# Side-chain swaps in a minibinder for integration host factor subunit beta

Target, integration host factor subunit beta from Alphaproteobacteria: MIKSELVQKLADENPNLFHRDIERLVSIVFDEIGAALQRGDRVELRGFGAFSVKHRPARVGRNPRTGDPVPIDEKFSPFFKPGKELRDRLNGVAKPTTPRAKSKK

Starting minibinder, 91 residues: SLKETLVAMTKVVAEMMPPKQRELMLKLAEIIKNVKTEEEFKEEVVRLMLEVTRKAEEEPDEGEKYVTLMINIHAHSVAMLKIFEEEAANQ

In silico complex, binder last:
């Protein structure tokens, strides 16, 4: 979608929003998309972490039902890694939630 | 407000996405709408980004669509962080 089309669609669907706010946020988002594409396959978001695009070359796989060889085209996969601070907090939350009860008896 | 504008923008962008990626982009719209602090926002976005990573691994044929989704989550998150920065500067 072209930037100006998004601005117009937002304005049309949201008559109570200020057009200046719409233009500003659309510009921020489009500029950051462009910057992320220019930075190549790794993008850092300060305080969050980083994401990257993993290139998986073309290869020969196997049909899991029959075992037959199957050509697999090259793929591009996203991968996100949280920053250390958030990773440490999320590891404490993302673990199984079976707390160790203290037994005094 | 800028936050209401960003929620609306996130929803419009989600509507342009294929159904699987749309569902995940709509989760971002709810995060933006409901979070009260920058730290809550960061935690929720990181959880969402990890979910996108898992979905992309489960569906390798959809990889490019999930790359597009992650770039969009990132860009909208930058916009939300700028909103938080302006609120902090005005205190």
């Amino acid at each position: 979608m072209i930037k100006s089309e998004l601005v117009q669609k937002l304005a049309d669907e949201n008559p109570n929003l200020f057009h200046r706010d719409i233009e500003r946020l659309v510009s921020i988002v489009f500029d950051e998309i462009g910057a992320a594409l220019q930075r190549g396959d790794r993008v850092e978001l300060r305080g969050f972490g980083a994401f990257s695009v993993k290139h998986r070359p073309a290869r020969v796989g196997r049909n899991p039902r029959t075992g037959d060889p199957v050509p697999i085209d090259e793929k591009f996969s996203p991968f996100f890694k949280p920053g250390k601070e958030l990773r440490d907090r999320l590891n404490g939350v993302a673990k199984p939630t079976t707390p160790r009860a203290k037994s005094k008896k | 407000s800028l936050k209401e504008t960003l929620v609306a923008m996130t929803k419009v962008v989600a509507e342009m996405m294929p159904p699987k990626q749309r569902e995940l982009m709509l989760k971002l719209a709810e995060i933006i709408k409901n979070v009260k602090t920058e730290e809550e926002f960061k935690e929720e976005v990181v959880r969402l980004m990890l979910e996108v990573t898992r979905k992309a691994e489960e569906e390798p044929d959809e990889g490019e669509k999930y790359v597009t989704l992650m770039i969009n989550i990132h860009a909208h998150s930058v916009a939300m962080l700028k909103i938080f920065e302006e609120e902090a500067a005005n205190q």

Binder helix 1 lies against a helical, largely hydrophobic stretch of the target that includes L6, L10 and L25. Helix 3 covers target F48, P78, F80 and P82, while helix 4 runs across target V29, I33 and F51. Salt bridges reach target R24, K75 and R89.

All structures here are predictions, and each effect on binding is computed from them rather than measured. Every candidate is built on the best design so far, the incumbent, and compared with it. Swaps always refer to binder positions.

## M16I + H74F

M16I + H74F is predicted to be tolerated, and the starting design remains the incumbent. Isoleucine touches target M1 as methionine does. Binder F74 keeps the histidine's packing against target V43, L45 and F51 but loses its hydrogen bond to target E32, suggesting that this bond is dispensable.

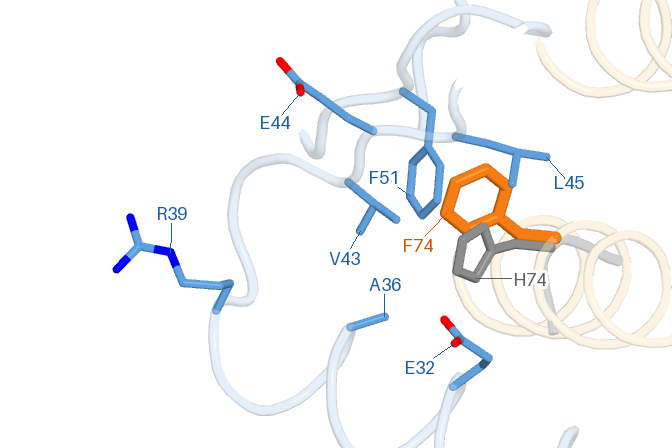
H74F, with the old side chain in gray, the new one in orange, and target residues including E32, V43, L45 and F51 in blue. In every panel, a dashed line is a polar contact in that particular model; the text counts only contacts that most of the models share.

## L2K + L50W

L2K + L50W ranks level with the incumbent and is not kept. Lysine stays against target D21 but gives up target L25. The bulky tryptophan retains target P82 and trades F80 for R87 and L90, shifting the packing with no evident net gain.

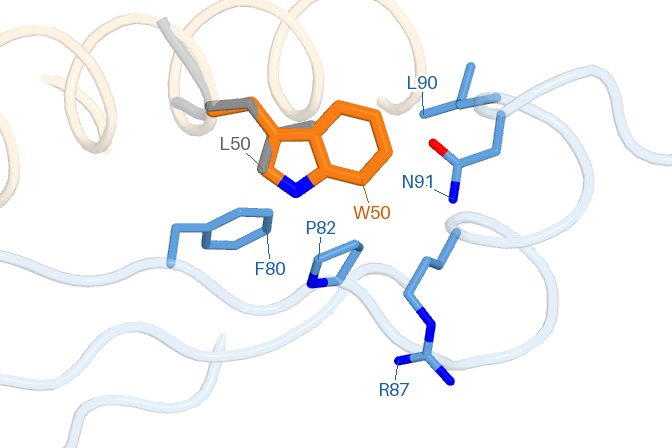
L50W beside target F80, P82, R87 and L90.

## V46A + A79G

V46A + A79G is expected to leave affinity about the same, so the incumbent stands. Alanine at 46 still reaches target F80 and L86 but loses F48, P82 and L90. Binder position 79 only grazes target L25 and I28, before and after. The contacts do not explain why the lost packing costs so little.

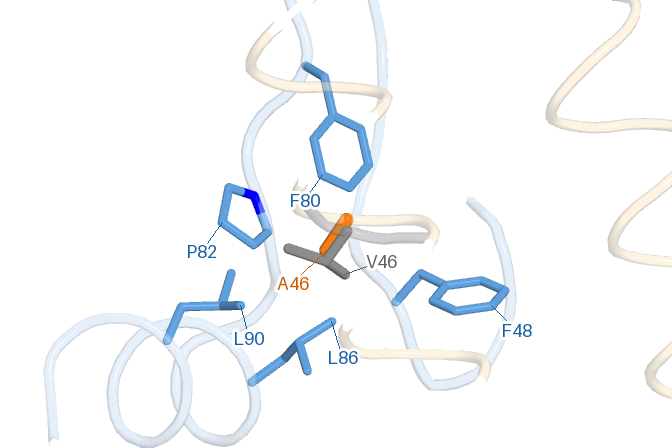
V46A among target F48, F80, P82, L86 and L90.

## E4Y + E86Q

By the score, E4Y + E86Q is equivalent to the incumbent, which stays. Binder position 4 goes from brushing target L17 to having no stable partner. Glutamine at 86 replaces the salt bridge to target R24 with a hydrogen bond, so a neutral polar group appears sufficient there.

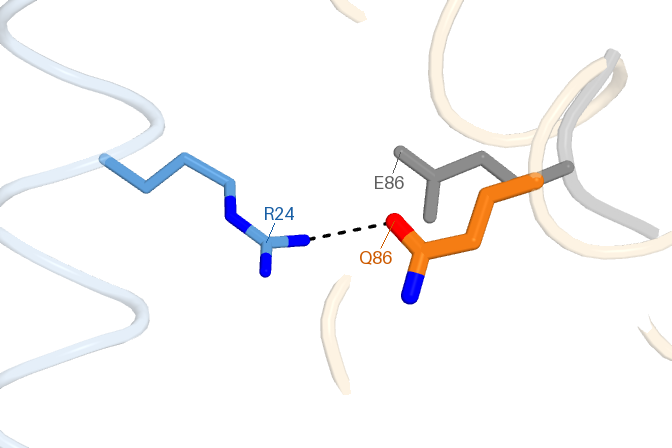
E86Q next to target R24.

## E39W + V78H

E39W + V78H makes no appreciable difference to the ranking and is set aside. Tryptophan exchanges a salt bridge with target R89 for packing on target E85, L86 and R89, possibly an even trade. Histidine at 78 rests against target E32, as valine does.

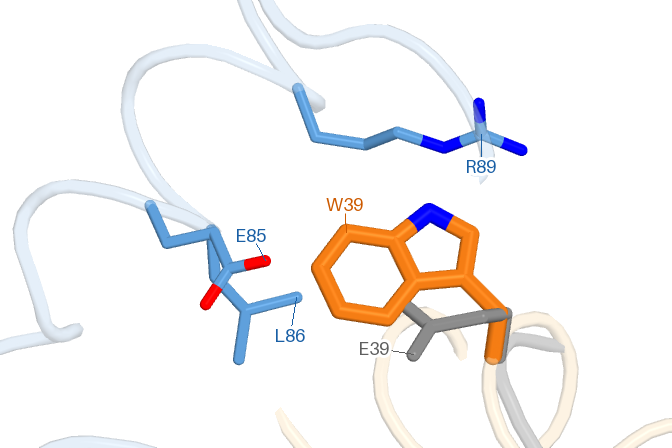
E39W with target E85, L86 and R89.

## K42E + K82R

K42E + K82R is predicted to be neutral and is not carried forward. Despite its reversed charge, binder position 42 still lies on target F48, though it loses target L86. Arginine at 82 gives up the lysine's contact with target I28 and sits near the similarly charged target R24.

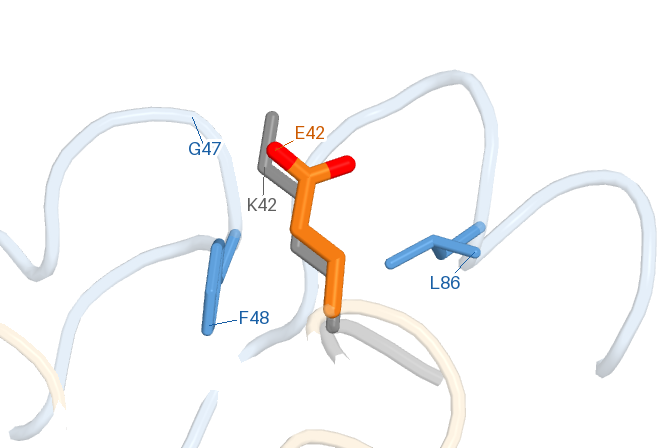
K42E near target G47, F48 and L86.

## A56W + E64V

A56W + E64V ranks lower and is dropped. Tryptophan touches target P78, as alanine already does, while valine loses the glutamate's contact with target F76. Binder T53 also loses its packing on target F79 and its hydrogen bond to the target F80 backbone, and binder V67 leaves target P78. The large ring may push this strand away, but neither swap is tested alone.

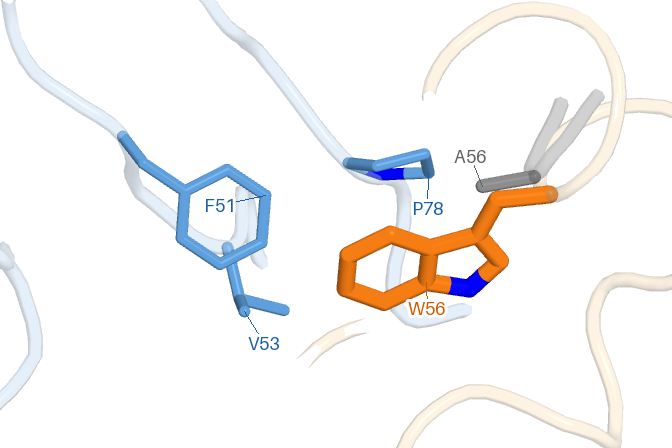
A56W beside target F51, V53 and P78.

## M16R + K42M

With M16R + K42M, expected affinity is essentially unchanged, and the incumbent holds. Arginine preserves the contact with target M1. Methionine keeps target F48 and L86 and adds G47. Lysine, glutamate and methionine all reach F48, which suggests that their carbon chains matter more here than their charge.

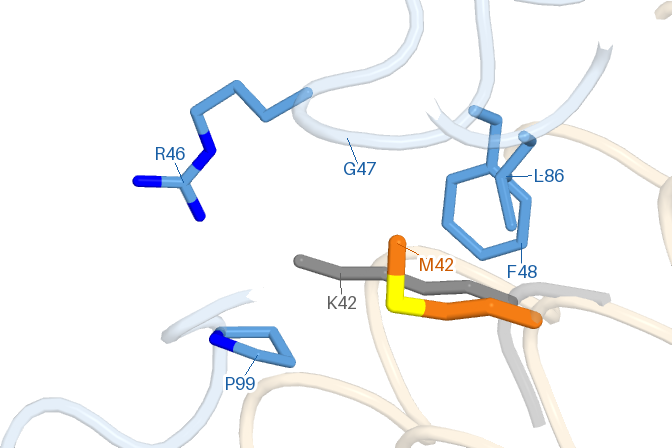
K42M with target R46, G47, F48 and L86.

## K42I + I71R

K42I + I71R is superior by the score and becomes the incumbent. Isoleucine at 42 keeps target F48 but loses L86. At binder position 71, the original isoleucine packs against target I33 and F51. Arginine leaves F51, extends along target I33, A36 and L37, and forms a salt bridge with target D41.

A long carbon stem with a charged tip suits a hydrophobic patch bordered by an acid. This plausibly explains the gain, although the pair does not isolate it.

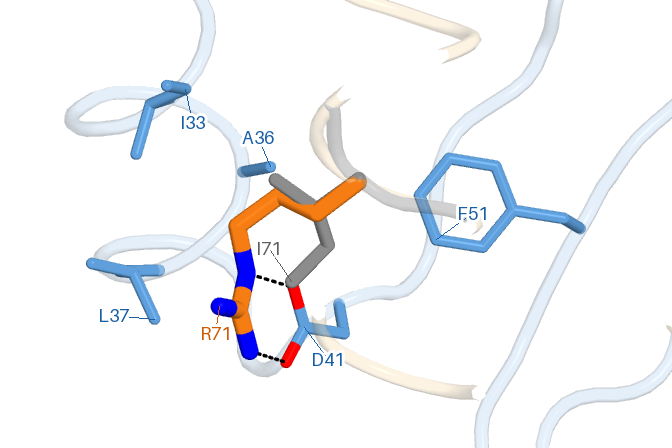
I71R among target I33, A36, L37, D41 and F51.

## T53N + V67I

T53N + V67I is expected to enhance affinity, and both swaps are carried forward. Asparagine retains the threonine's contact with target F79 and its hydrogen bond to the target F80 backbone, and adds packing on F80. Isoleucine meets the same target residues as valine does in the incumbent: V53, F76, S77 and P78. Binder E64 loses target F76, but either swap may improve the fit along this strand.

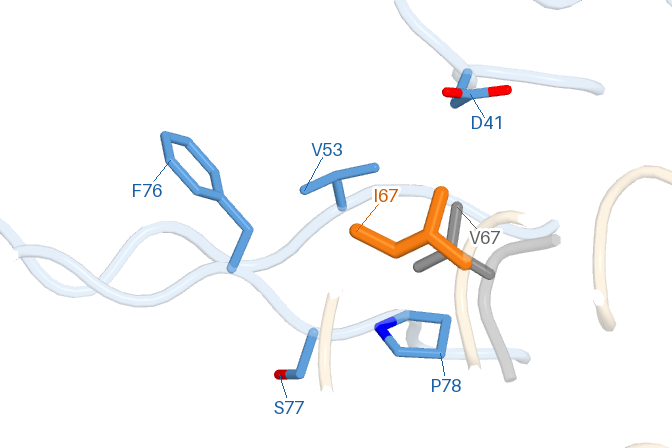
V67I against target V53, F76, S77 and P78.

## L2Y + V13N

L2Y + V13N is predicted to be severely damaging and is discarded. Tyrosine keeps target D21 and L25 and adds R24, while asparagine loses the valine's faint contact with target L6. Elsewhere, binder R71 leaves target I33. These modest changes hardly explain so large a fall. Asparagine, polar and a poor helix former, may unsettle binder helix 1.

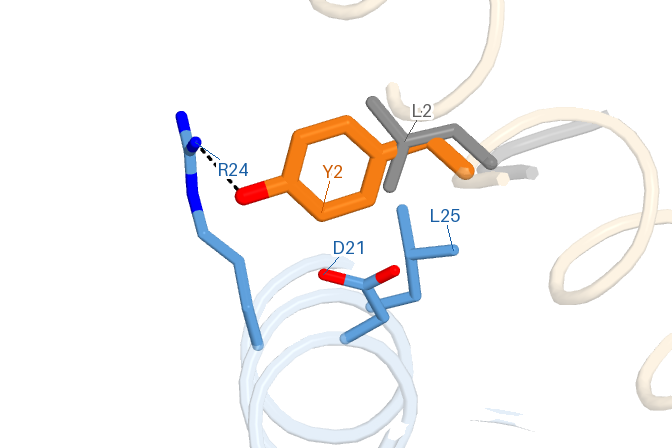
L2Y beside target D21, R24 and L25.

## G63K + A79K

G63K + A79K ranks far lower, and the incumbent stays. Before the swaps, binder G63 skims target F76, S77 and P78, and binder A79 skims target L25, I28 and V29. The candidate cannot be placed reliably on the target, so its contacts are unknown. One or both sites may lack room for a long, charged side chain.

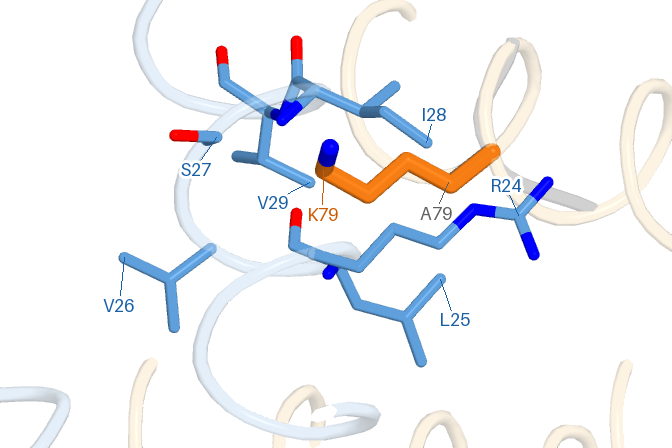
A79K, laid onto the earlier design's pose, near target L25, I28 and V29.

## M49R + K82R

M49R + K82R is predicted to be advantageous and takes over as the incumbent. Arginine at 49 keeps target F80 but releases target L45, which binder V78 and L81 now touch. Binder A75 regains contact with target E32. Arginine at 82 holds on to target I28 this time, despite the nearby positive charge of target R24. Repacking around L45 may contribute, but the credit cannot be divided between the swaps.

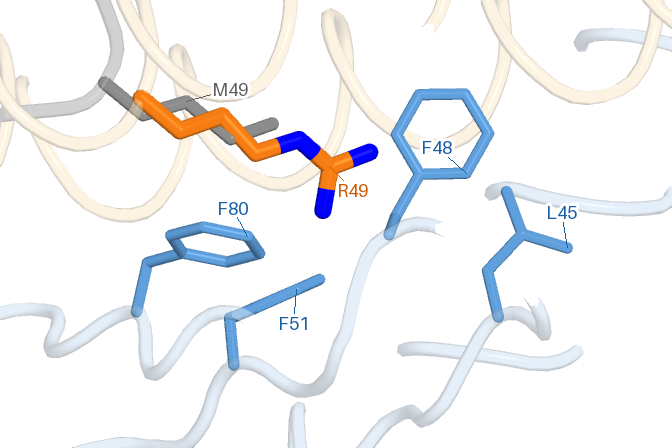
M49R with target L45, F48, F51 and F80.

## V12T + E43L

V12T + E43L is inferior by the score and is not adopted. Threonine keeps target K9 and L10 but loses the valine's contact with target L6. Leucine removes the salt bridge to target R89 and only brushes R89 and L90. Either loss could account for the decline.

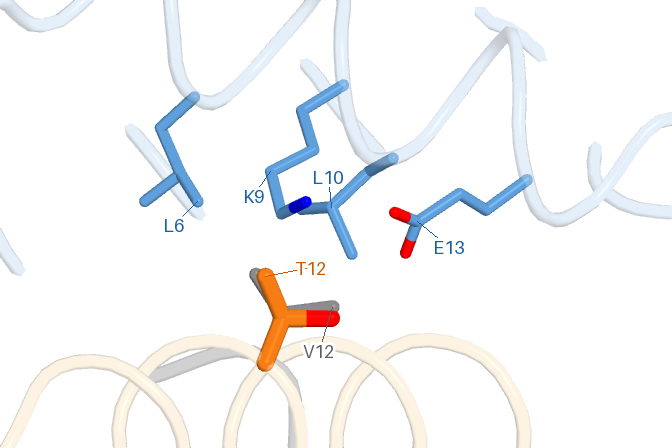
V12T beside target L6, K9, L10 and E13.

## L2A + V12T

L2A + V12T is expected to reduce affinity, leaving the incumbent in place. Alanine scarcely reaches target D21 and L25, where leucine packs, and threonine again loses target L6. Binder R71 also loses target A36. Both candidates carrying V12T rank lower, hinting that a hydroxyl suits this leucine patch poorly, though each has a second swap that also removes contacts.

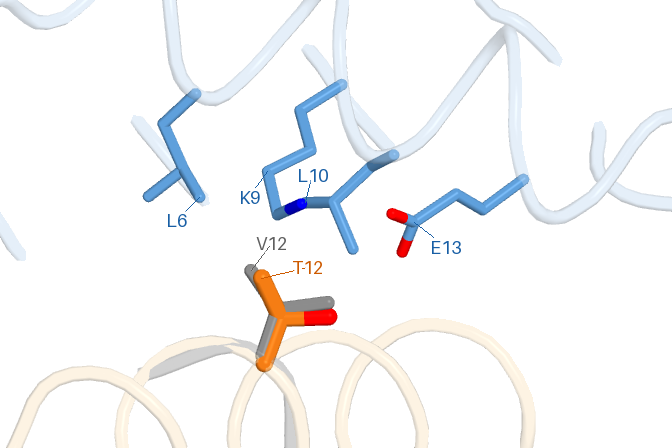
V12T in this candidate, with target L6, K9, L10 and E13.

## I42K + R82K

I42K + R82K restores two starting lysines and ranks about the same, so the incumbent is retained. Binder K42 keeps target F48 and adds G47. Binder K82 keeps target I28 without the close approach to target R24. The tie suggests that I71R and M49R drive the gains of their respective pairs, unless the two reversions offset each other.

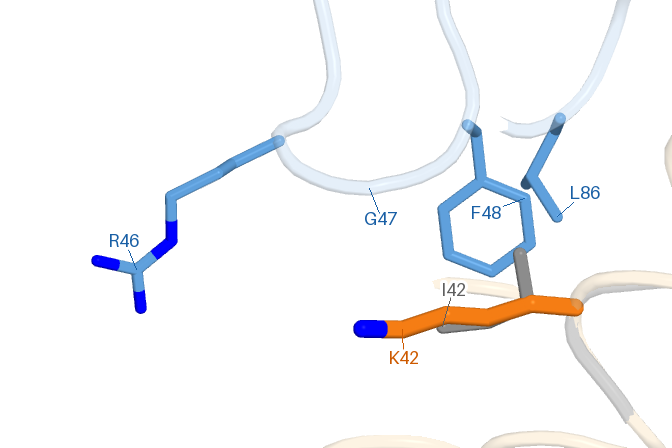
I42K near target R46, G47, F48 and L86.

## The final design and what the target favors

The best design carries K42I + M49R + T53N + V67I + I71R + K82R. It ranks far higher than the start, and its interface is predicted with confidence.

Final sequence: SLKETLVAMTKVVAEMMPPKQRELMLKLAEIIKNVKTEEEFIEEVVRLRLEVNRKAEEEPDEGEKYITLMRNIHAHSVAMLRIFEEEAANQ

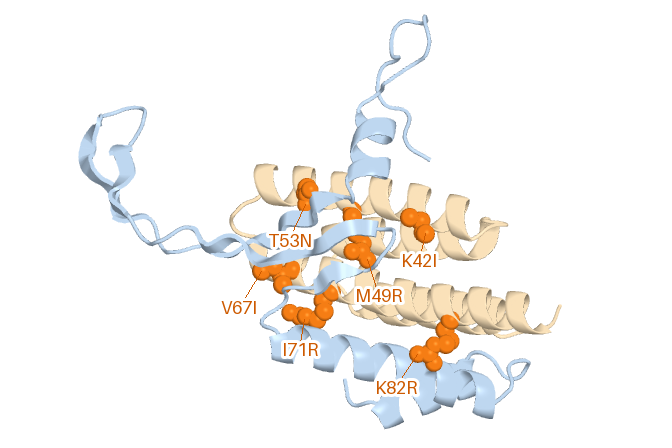
The whole final complex, with the target in pale blue, the binder in pale orange and side chains that differ from the start as orange spheres.

The predictions favor a broad hydrophobic interface with well-placed polar partners. Binder M9 and V12 cover the target's first helices, F41, V45, V46 and L81 surround target F48, and M70 and H74 meet target F51. Arginine is favored at binder position 71, where it crosses a hydrophobic patch to target D41, and at 49, against target F80. Along target F76 to F80, the preferred pairing is a backbone hydrogen-bonding asparagine at binder position 53 with isoleucine at 67.

Binder position 42 accepts varied side chains that reach target F48, and the salt bridges from binder E39 and E86 appear replaceable. The cautions all come from paired swaps. The predictions favor keeping binder positions 56, 63 and 79 small, 2, 12 and 13 aliphatic, and 43 and 64 as glutamate. They argue against shortening binder L2, making the two helix 1 valines polar, and adding bulk where the binder already lies close to the target.